The starting design is a nanobody of 119 residues, modelled against a DUF3237 domain-containing protein from Sphingomonadales. Every structure and every verdict on binding here comes from computation, not measurement.

Starting design: EVQLVESGGGLVQPGGSLRLSCAASGRTSSKFSMGWFRQAPGQEREFVALIYRFDGRTDYSDSAKGRFTISRDNAKNTVYLQMNSLKPEDTGVYFCAAGELSYGTFEYWGQGTQVTVSS

Target: MTPFGQPPLFSLRVLVEAPAALDPASGGPVRLVRITGGTVSGGLSGAILPGGTDWQELGPDGAIGIEARYLLELDSGARVELQSRGLRGAGASGFWSSIWLRTADSAHAALNQAQYLGLGRKLDDCVAIDVFALPQL

The predicted pose of the binder on its target:
Amino acid sequence: MTPFGQPPLFSLRVLVEAPAALDPASGGPVRLVRITGGTVSGGLSGAILPGGTDWQELGPDGAIGIEARYLLELDSGARVELQSRGLRGAGASGFWSSIWLRTADSAHAALNQAQYLGLGRKLDDCVAIDVFALPQL
Amino acid sequence: EVQLVESGGGLVQPGGSLRLSCAASGRTSSKFSMGWFRQAPGQEREFVALIYRFDGRTDYSDSAKGRFTISRDNAKNTVYLQMNSLKPEDTGVYFCAAGELSYGTFEYWGQGTQVTVSS
Repeated sequence: MTPFGQPPLFSLRVLVEAPAALDPASGGPVRLVRITGGTVSGGLSGAILPGGTDWQELGPDGAIGIEARYLLELDSGARVELQSRGLRGAGASGFWSSIWLRTADSAHAALNQAQYLGLGRKLDDCVAIDVFALPQL
Repeated sequence: EVQLVESGGGLVQPGGSLRLSCAASGRTSSKFSMGWFRQAPGQEREFVALIYRFDGRTDYSDSAKGRFTISRDNAKNTVYLQMNSLKPEDTGVYFCAAGELSYGTFEYWGQGTQVTVSS
């Protein structure tokens, strides 16, 4: 999919556990989704390290706030931190997020200098995210 | 230095086919993600197709999907665009592009090859 007239730079399949809510009876207002692994493909290639989280906030109008942070480990061994802040509107089939990437690896230093958007969808077995770079100004 | 040279453009009737080639210098086709863009007169350059560096996955614009196929031959350091069921709106200059991770743009571009679809 090319929603901005451009392809994603890379894609993620994020493996997650079922949410653990602050109030189990209501399922909200905040819940933790643990990230257990996954894959990176496309312009980057590698795996998602376990141990990341998505702290979700359930709004009174049905919107879900997303605040995720996790590490990618590329095939070279380079690591990339991903932070994602997004929103899934009530009844929406997917979500948008602002994505920030950071790495200490000099071969991927361009990731520290750009801004990204994620287009995410919940699938049966993962969260699929396409990551798009925003043009430099 | 990376050099990209497109070929295979020409005049074709609607419904026809063309195969574009992009000959690259060095190991470009295995080192970079590679794509095709096109530009009609008075229009912005638009994305057509991409083949990713690491996994060979492909992406297409909505207008190209189902009609165009991008492929790569790393031994020849060449990327192809097979264009079928061509329409007059496919007319334009087709550019080959190559790059790693960049700011939403490709680092290297060819000179372009003209494709004209008309009766």

Numbering runs sequentially along each chain, not by an antibody scheme. The nanobody sits mostly on loops of the target. Its framework residue F47 lies against target T2, Q6 and P7, and its CDR2 residues L50 and D59 also meet that proline. Binder Y52 hydrogen-bonds to the backbone of target P8 and rests on G42, while binder F54 covers target G43, L44 and S45. Binder D55 bonds to the backbone of target G42, and binder R57 to target S11 and S41. From CDR3, L101 meets target L9, and Y103 lies against target Q113, A114 and Q136.

Round 1. Does L101I, in CDR3, show enhanced affinity over the starting design?

Result: No, predicted affinity is comparable. Isoleucine meets target L9 as leucine does. Nearby, binder S102 gains target L44, and binder Y103 trades target Q113, A114 and Q136 for L111 and a hydrogen bond to the A107 backbone. These changes seem to balance, and the start remains the working design.

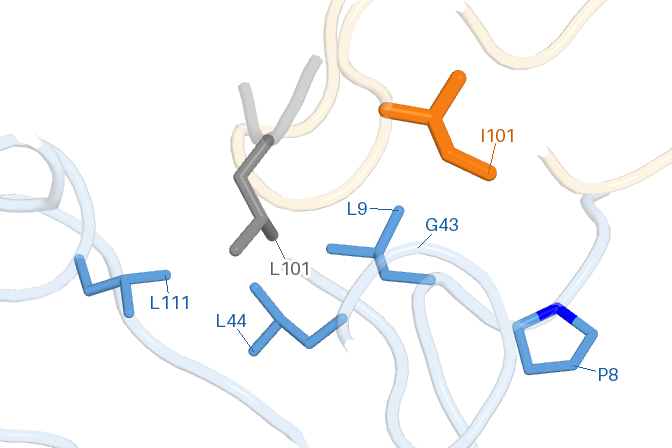
L101I, with the old side chain gray, the new one orange, and target residues including L9, L44 and L111 blue. The close-ups each come from a single predicted structure, whose polar contacts are dashed; only those that persist from model to model count as bonds in the text.

Round 2. Does D55E, in CDR2, strengthen or weaken the complex?

Result: It strengthens the modelled complex. Glutamate keeps the negative charge and adds one carbon of reach. It gives up the hydrogen bond to the target's G42 backbone and only grazes S45, so the contacts do not explain the gain. D55E enters the working design.

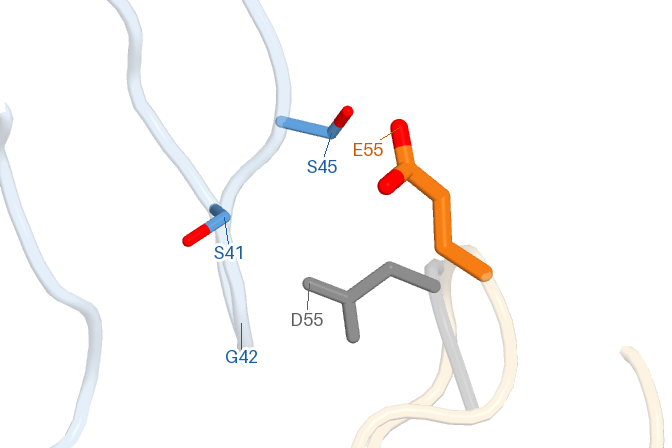
D55E beside target S41, G42 and S45.

Round 3. Is the Y52S version, altered in CDR2, a better binder than the working design?

Result: No, it is predicted to be far poorer. Tyrosine bonds to the backbone of target P8 while resting on G42, bridging two loops. The variant cannot be placed reliably on the target. Serine also has a hydroxyl, but presumably lacks the reach and surface for this job.

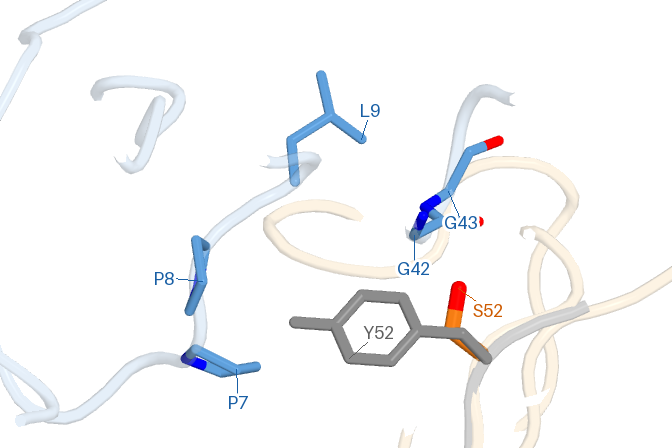
Y52S laid onto the earlier design's pose, near target P8, G42 and G43.

Round 4. Does D59P, at the end of CDR2, enhance affinity?

Result: No, predicted affinity is greatly diminished. Aspartate only brushes target P7 and P8, yet with proline no dependable binding position emerges. Proline restricts the backbone and removes an amide hydrogen, so the damage may be to the nanobody's own local structure.

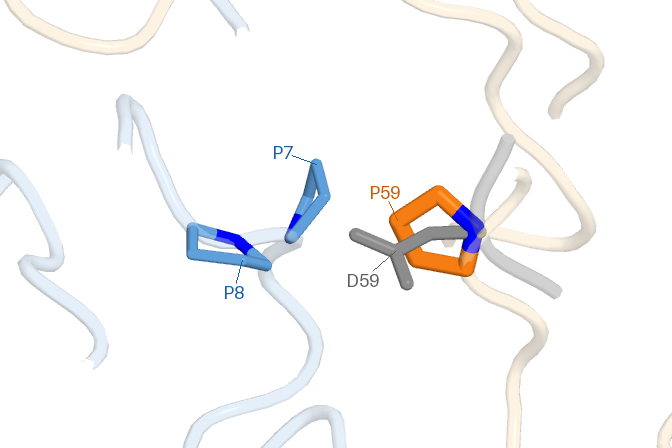
D59P beside target P7 and P8.

Round 5. Does R57S, also in CDR2, strengthen or weaken the complex?

Result: It weakens the predicted complex severely. Arginine hydrogen-bonds to target S11 and S41, including the S41 backbone. Serine is probably too short to reach these partners, although the variant's placement is too uncertain to show it.

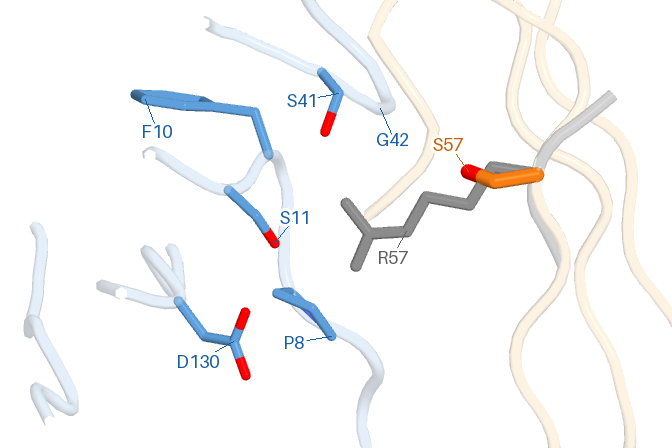
R57S laid onto the earlier design's pose, near target S11, S41 and G42.

Round 6. Would you expect F54W, a larger ring in CDR2, to make a better binder?

Result: No, the prediction is a poorer one. Phenylalanine covers target G43, L44 and S45. Tryptophan keeps L44, reaches target H108 and L111, and bonds to the A107 backbone, but the nanobody shifts. Binder R57 and L101 gain target S45 and A133 respectively, while binder F47 loses target T2 and binder Y103 loses target A110 and Q136. Making room for the ring apparently costs more than it brings.

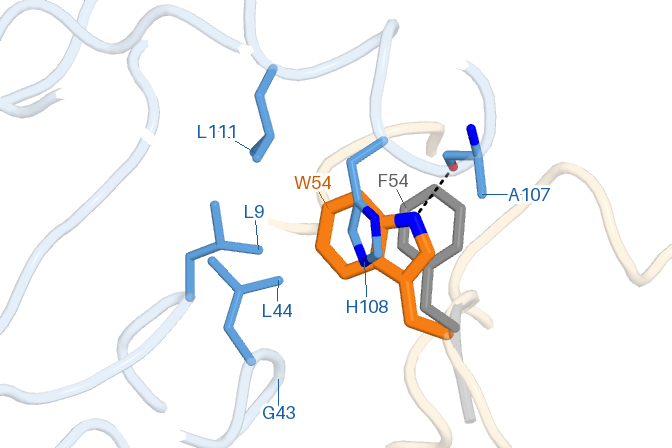
F54W with the old binder laid onto the new pose, near target L44, A107, H108 and L111.

Round 7. Does F54D, at the same position, show enhanced affinity?

Result: No, computed affinity falls sharply, and the variant has no trustworthy placement. A small, charged side chain is likely a poor substitute for a flat, nonpolar ring over the target's G43 to S45 loop. Binder F54 stays.

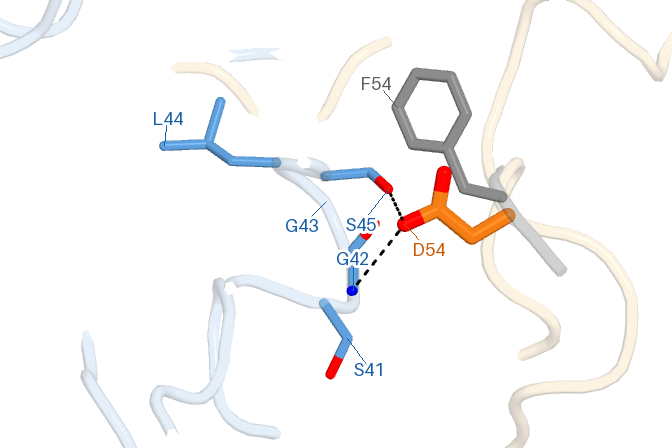
F54D beside the target stretch from S41 to S45.

Round 8. Does R57Y tighten or loosen the complex?

Result: It is predicted to loosen it greatly. The model finds no convincing arrangement of the two proteins. Tyrosine is long and can hydrogen-bond, but its rigid ring probably cannot reproduce the way flexible arginine engages target S11 and S41.

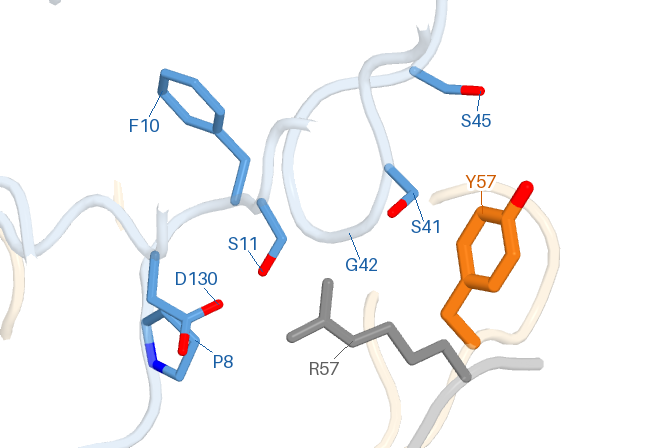
R57Y near target S11, S41 and D130.

Round 9. What about S102V, in CDR3: is that a better binder than the working design?

Result: Yes, it is predicted to be better. Serine hydrogen-bonds through its backbone to target Y116. Valine keeps that bond and adds nonpolar contact with the target's helical A110 and L111, a plausible source of the gain. Binder R53 also acquires a bond to the backbone of target G43. S102V joins D55E in the working design.

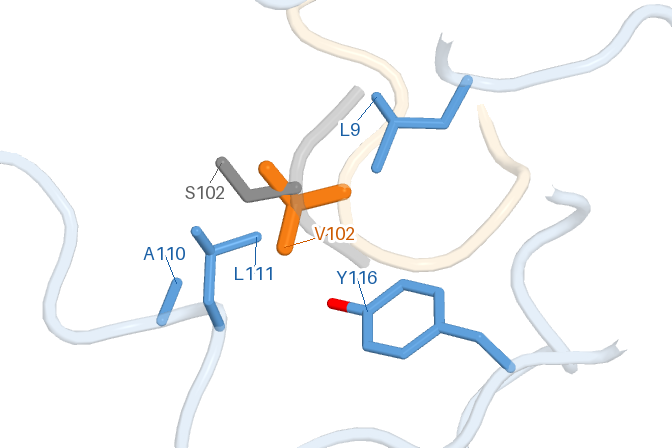
S102V among target L9, A110, L111 and Y116.

Round 10. With that valine in place, does R57S enhance affinity?

Result: No, predicted affinity is diminished. The hydrogen bonds to target S11 and S41 give way to a faint touch on G42, and binder R53 loses its bond to target G43. The penalty is smaller than in round 5, perhaps because binder V102 now helps hold the nanobody in place.

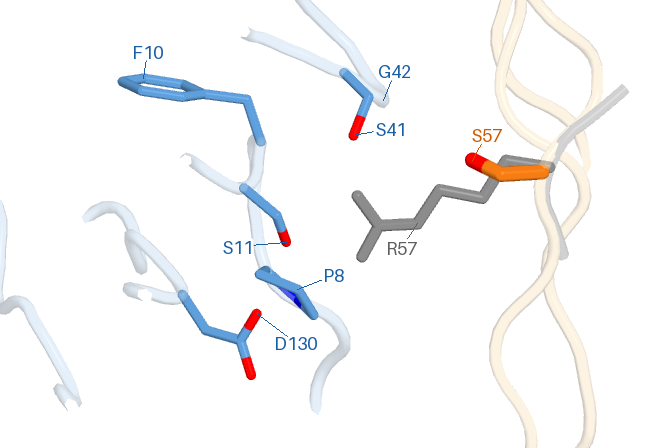
R57S near target S11, S41 and G42.

Round 11. Does V102Y strengthen or weaken the complex?

Result: It does neither, by prediction. Tyrosine retains target A110 and L111 and the backbone bond to Y116, and also reaches target L9. Valine may already collect most of what this nonpolar patch offers, and it stays.

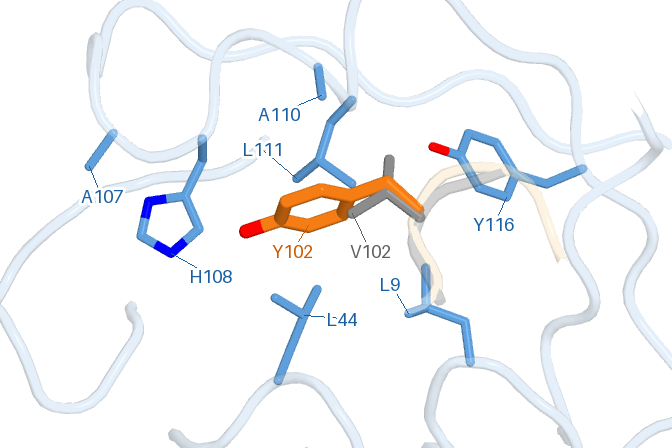
V102Y among target L9, A110, L111 and Y116.

Round 12. Back in CDR2, is the E55L version a better binder?

Result: No, it is expected to bind far more poorly. Glutamate has no lasting contact with the target here, yet the leucine variant cannot be positioned with confidence. Lost contacts cannot explain this. Since both aspartate and glutamate serve, the position may need a charged or water-loving side chain.

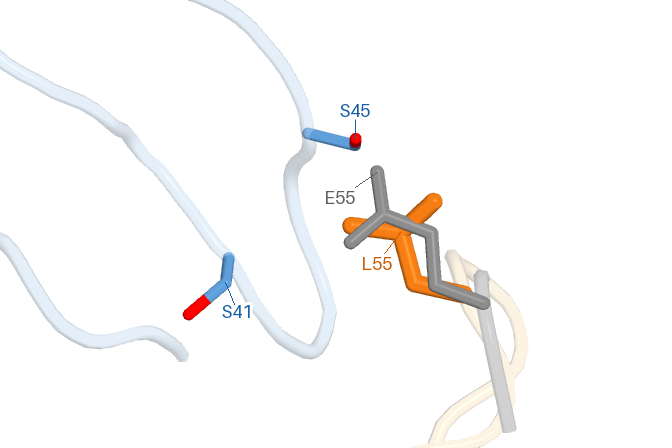
E55L laid onto the earlier design's pose, near target S41 and S45.

Round 13. Does D59I show enhanced affinity over the working design?

Result: No, modelled affinity is diminished. Isoleucine turns a light touch on target P8 into fuller contact, but binder R57 loses its bond to the backbone of target S41. The added packing may be too small to repay that loss.

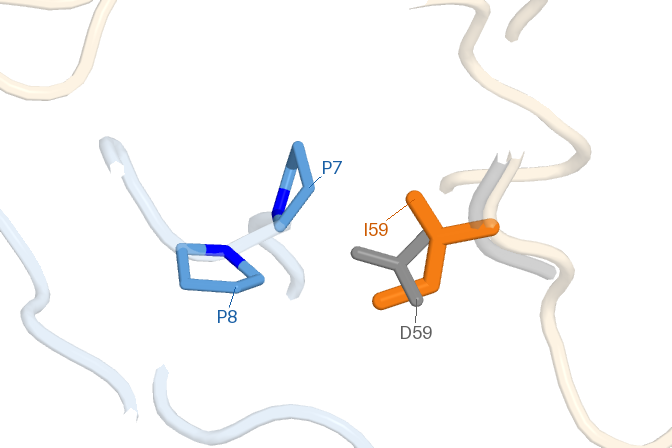
D59I beside target P7 and P8.

Round 14. Does D59W strengthen or weaken the complex?

Result: It strengthens the predicted complex. Where aspartate just skims target P8, tryptophan lies against P7, P8 and D130. Binder R57 loses the same backbone bond as with isoleucine, so the difference probably lies in the broad aromatic face, a good partner for proline rings. D59W is carried forward.

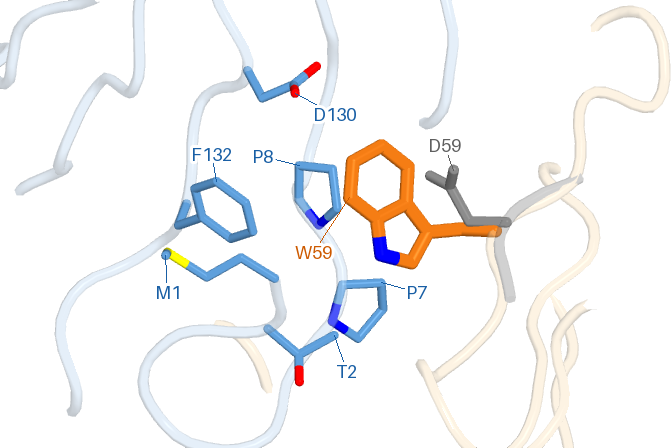
D59W near target P7, P8, D130 and F132.

Round 15. Does L50F, at the start of CDR2, make a better binder?

Result: No, a far poorer one is predicted. Both side chains rest on target P7, and binder L101 now meets it too, so the contacts leave the drop unexplained. The larger ring might crowd its neighbours around that proline.

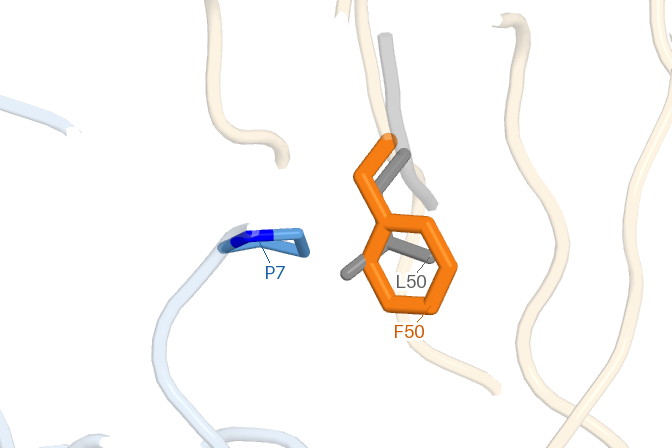
L50F beside target P7.

Round 16. Does G104P, in CDR3, enhance affinity?

Result: No, computed affinity is greatly diminished. Glycine grazes target Q6 and A133, proline only Q6, and binder V102 loses its backbone bond to target Y116. Glycine can adopt backbone shapes closed to proline, and the loop may need one of them to present that bond.

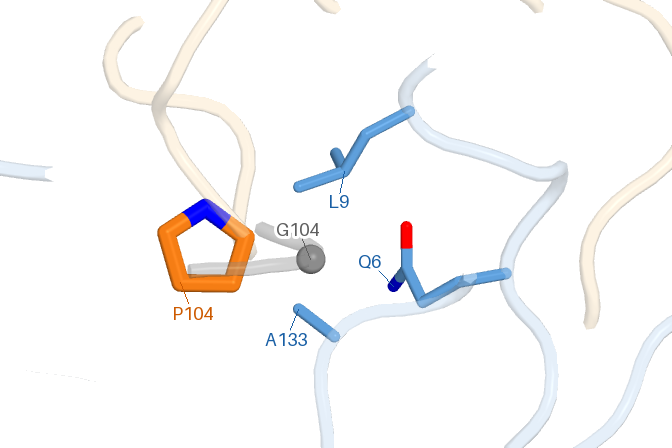
G104P near target Q6, L9 and A133.

Round 17. Does Y103F, next door, strengthen or weaken the complex?

Result: It does neither in the model. Phenylalanine keeps target Q113, A114 and Q136 and adds A110, while binder L101 regains target L9. The ring appears to matter more than the hydroxyl. The working design keeps its tyrosine.

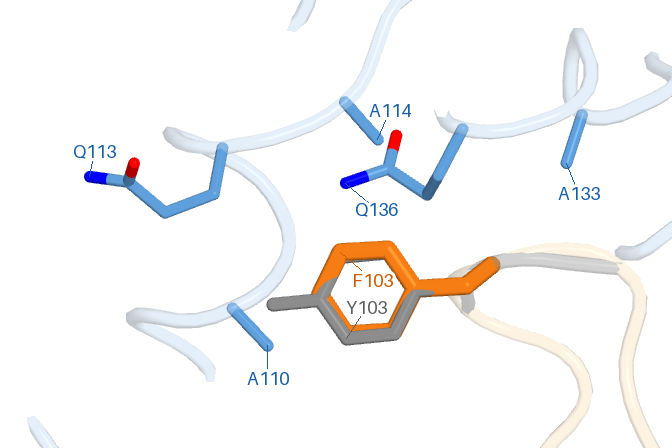
Y103F among target A110, Q113, A114 and Q136.

Round 18. Is the R57H version a better binder than the working design?

Result: No, they are predicted to be on par. By now arginine only brushes target S41, and histidine sits more fully against it. Binder D62 gains a bond to the backbone of target M1, and binder L101 meets target L9. Arginine may matter less with binder W59 present, or histidine may simply fit better than serine and tyrosine; these rounds cannot separate the two. Arginine stays.

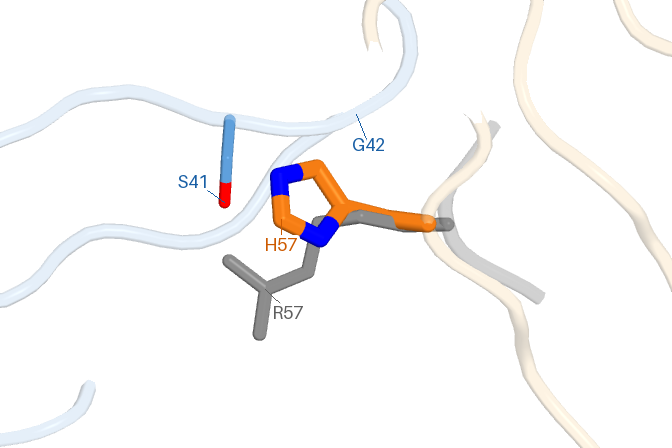
R57H beside target S41 and G42.

The best design overall carries three replacements, D55E, S102V and D59W, and is predicted to bind far better than the start, with a confidently modelled interface.

Final design: EVQLVESGGGLVQPGGSLRLSCAASGRTSSKFSMGWFRQAPGQEREFVALIYRFEGRTWYSDSAKGRFTISRDNAKNTVYLQMNSLKPEDTGVYFCAAGELVYGTFEYWGQGTQVTVSS

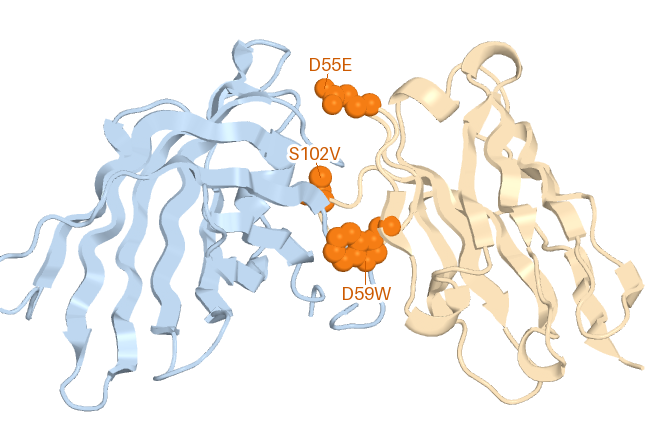
The whole final complex, with the target pale blue, the binder pale orange, and the side chains changed by D55E, D59W and S102V as orange spheres.

So what does this target want from a binder? The predictions favor aromatic and nonpolar side chains on three patches. Around target P7, they favor binder F47, L50, F106 and a broad ring at 59, where tryptophan also covers target P8. Along the target loop from G42 to S45, they favor binder Y52 and F54, with binder Y52 and R53 bonding to the backbones of target P8 and G43 respectively. At target A110 and L111, they favor a side chain with nonpolar surface at binder 102, where valine suffices, with its backbone bonded to target Y116 and a ring at binder 103 lying against target Q113, A114 and Q136.

The predictions also favor glutamate at binder 55, despite its lack of steady contact, and arginine at 57, or histidine in the final setting. On the binder, they argue against shrinking 52 or 57 to serine, aspartate at 54, leucine at 55, tyrosine at 57, isoleucine at 59, and proline at 59 or 104. Added bulk has to suit its place: tryptophan is favored at 59, whereas tryptophan at 54 and phenylalanine at 50 are both predicted to weaken binding.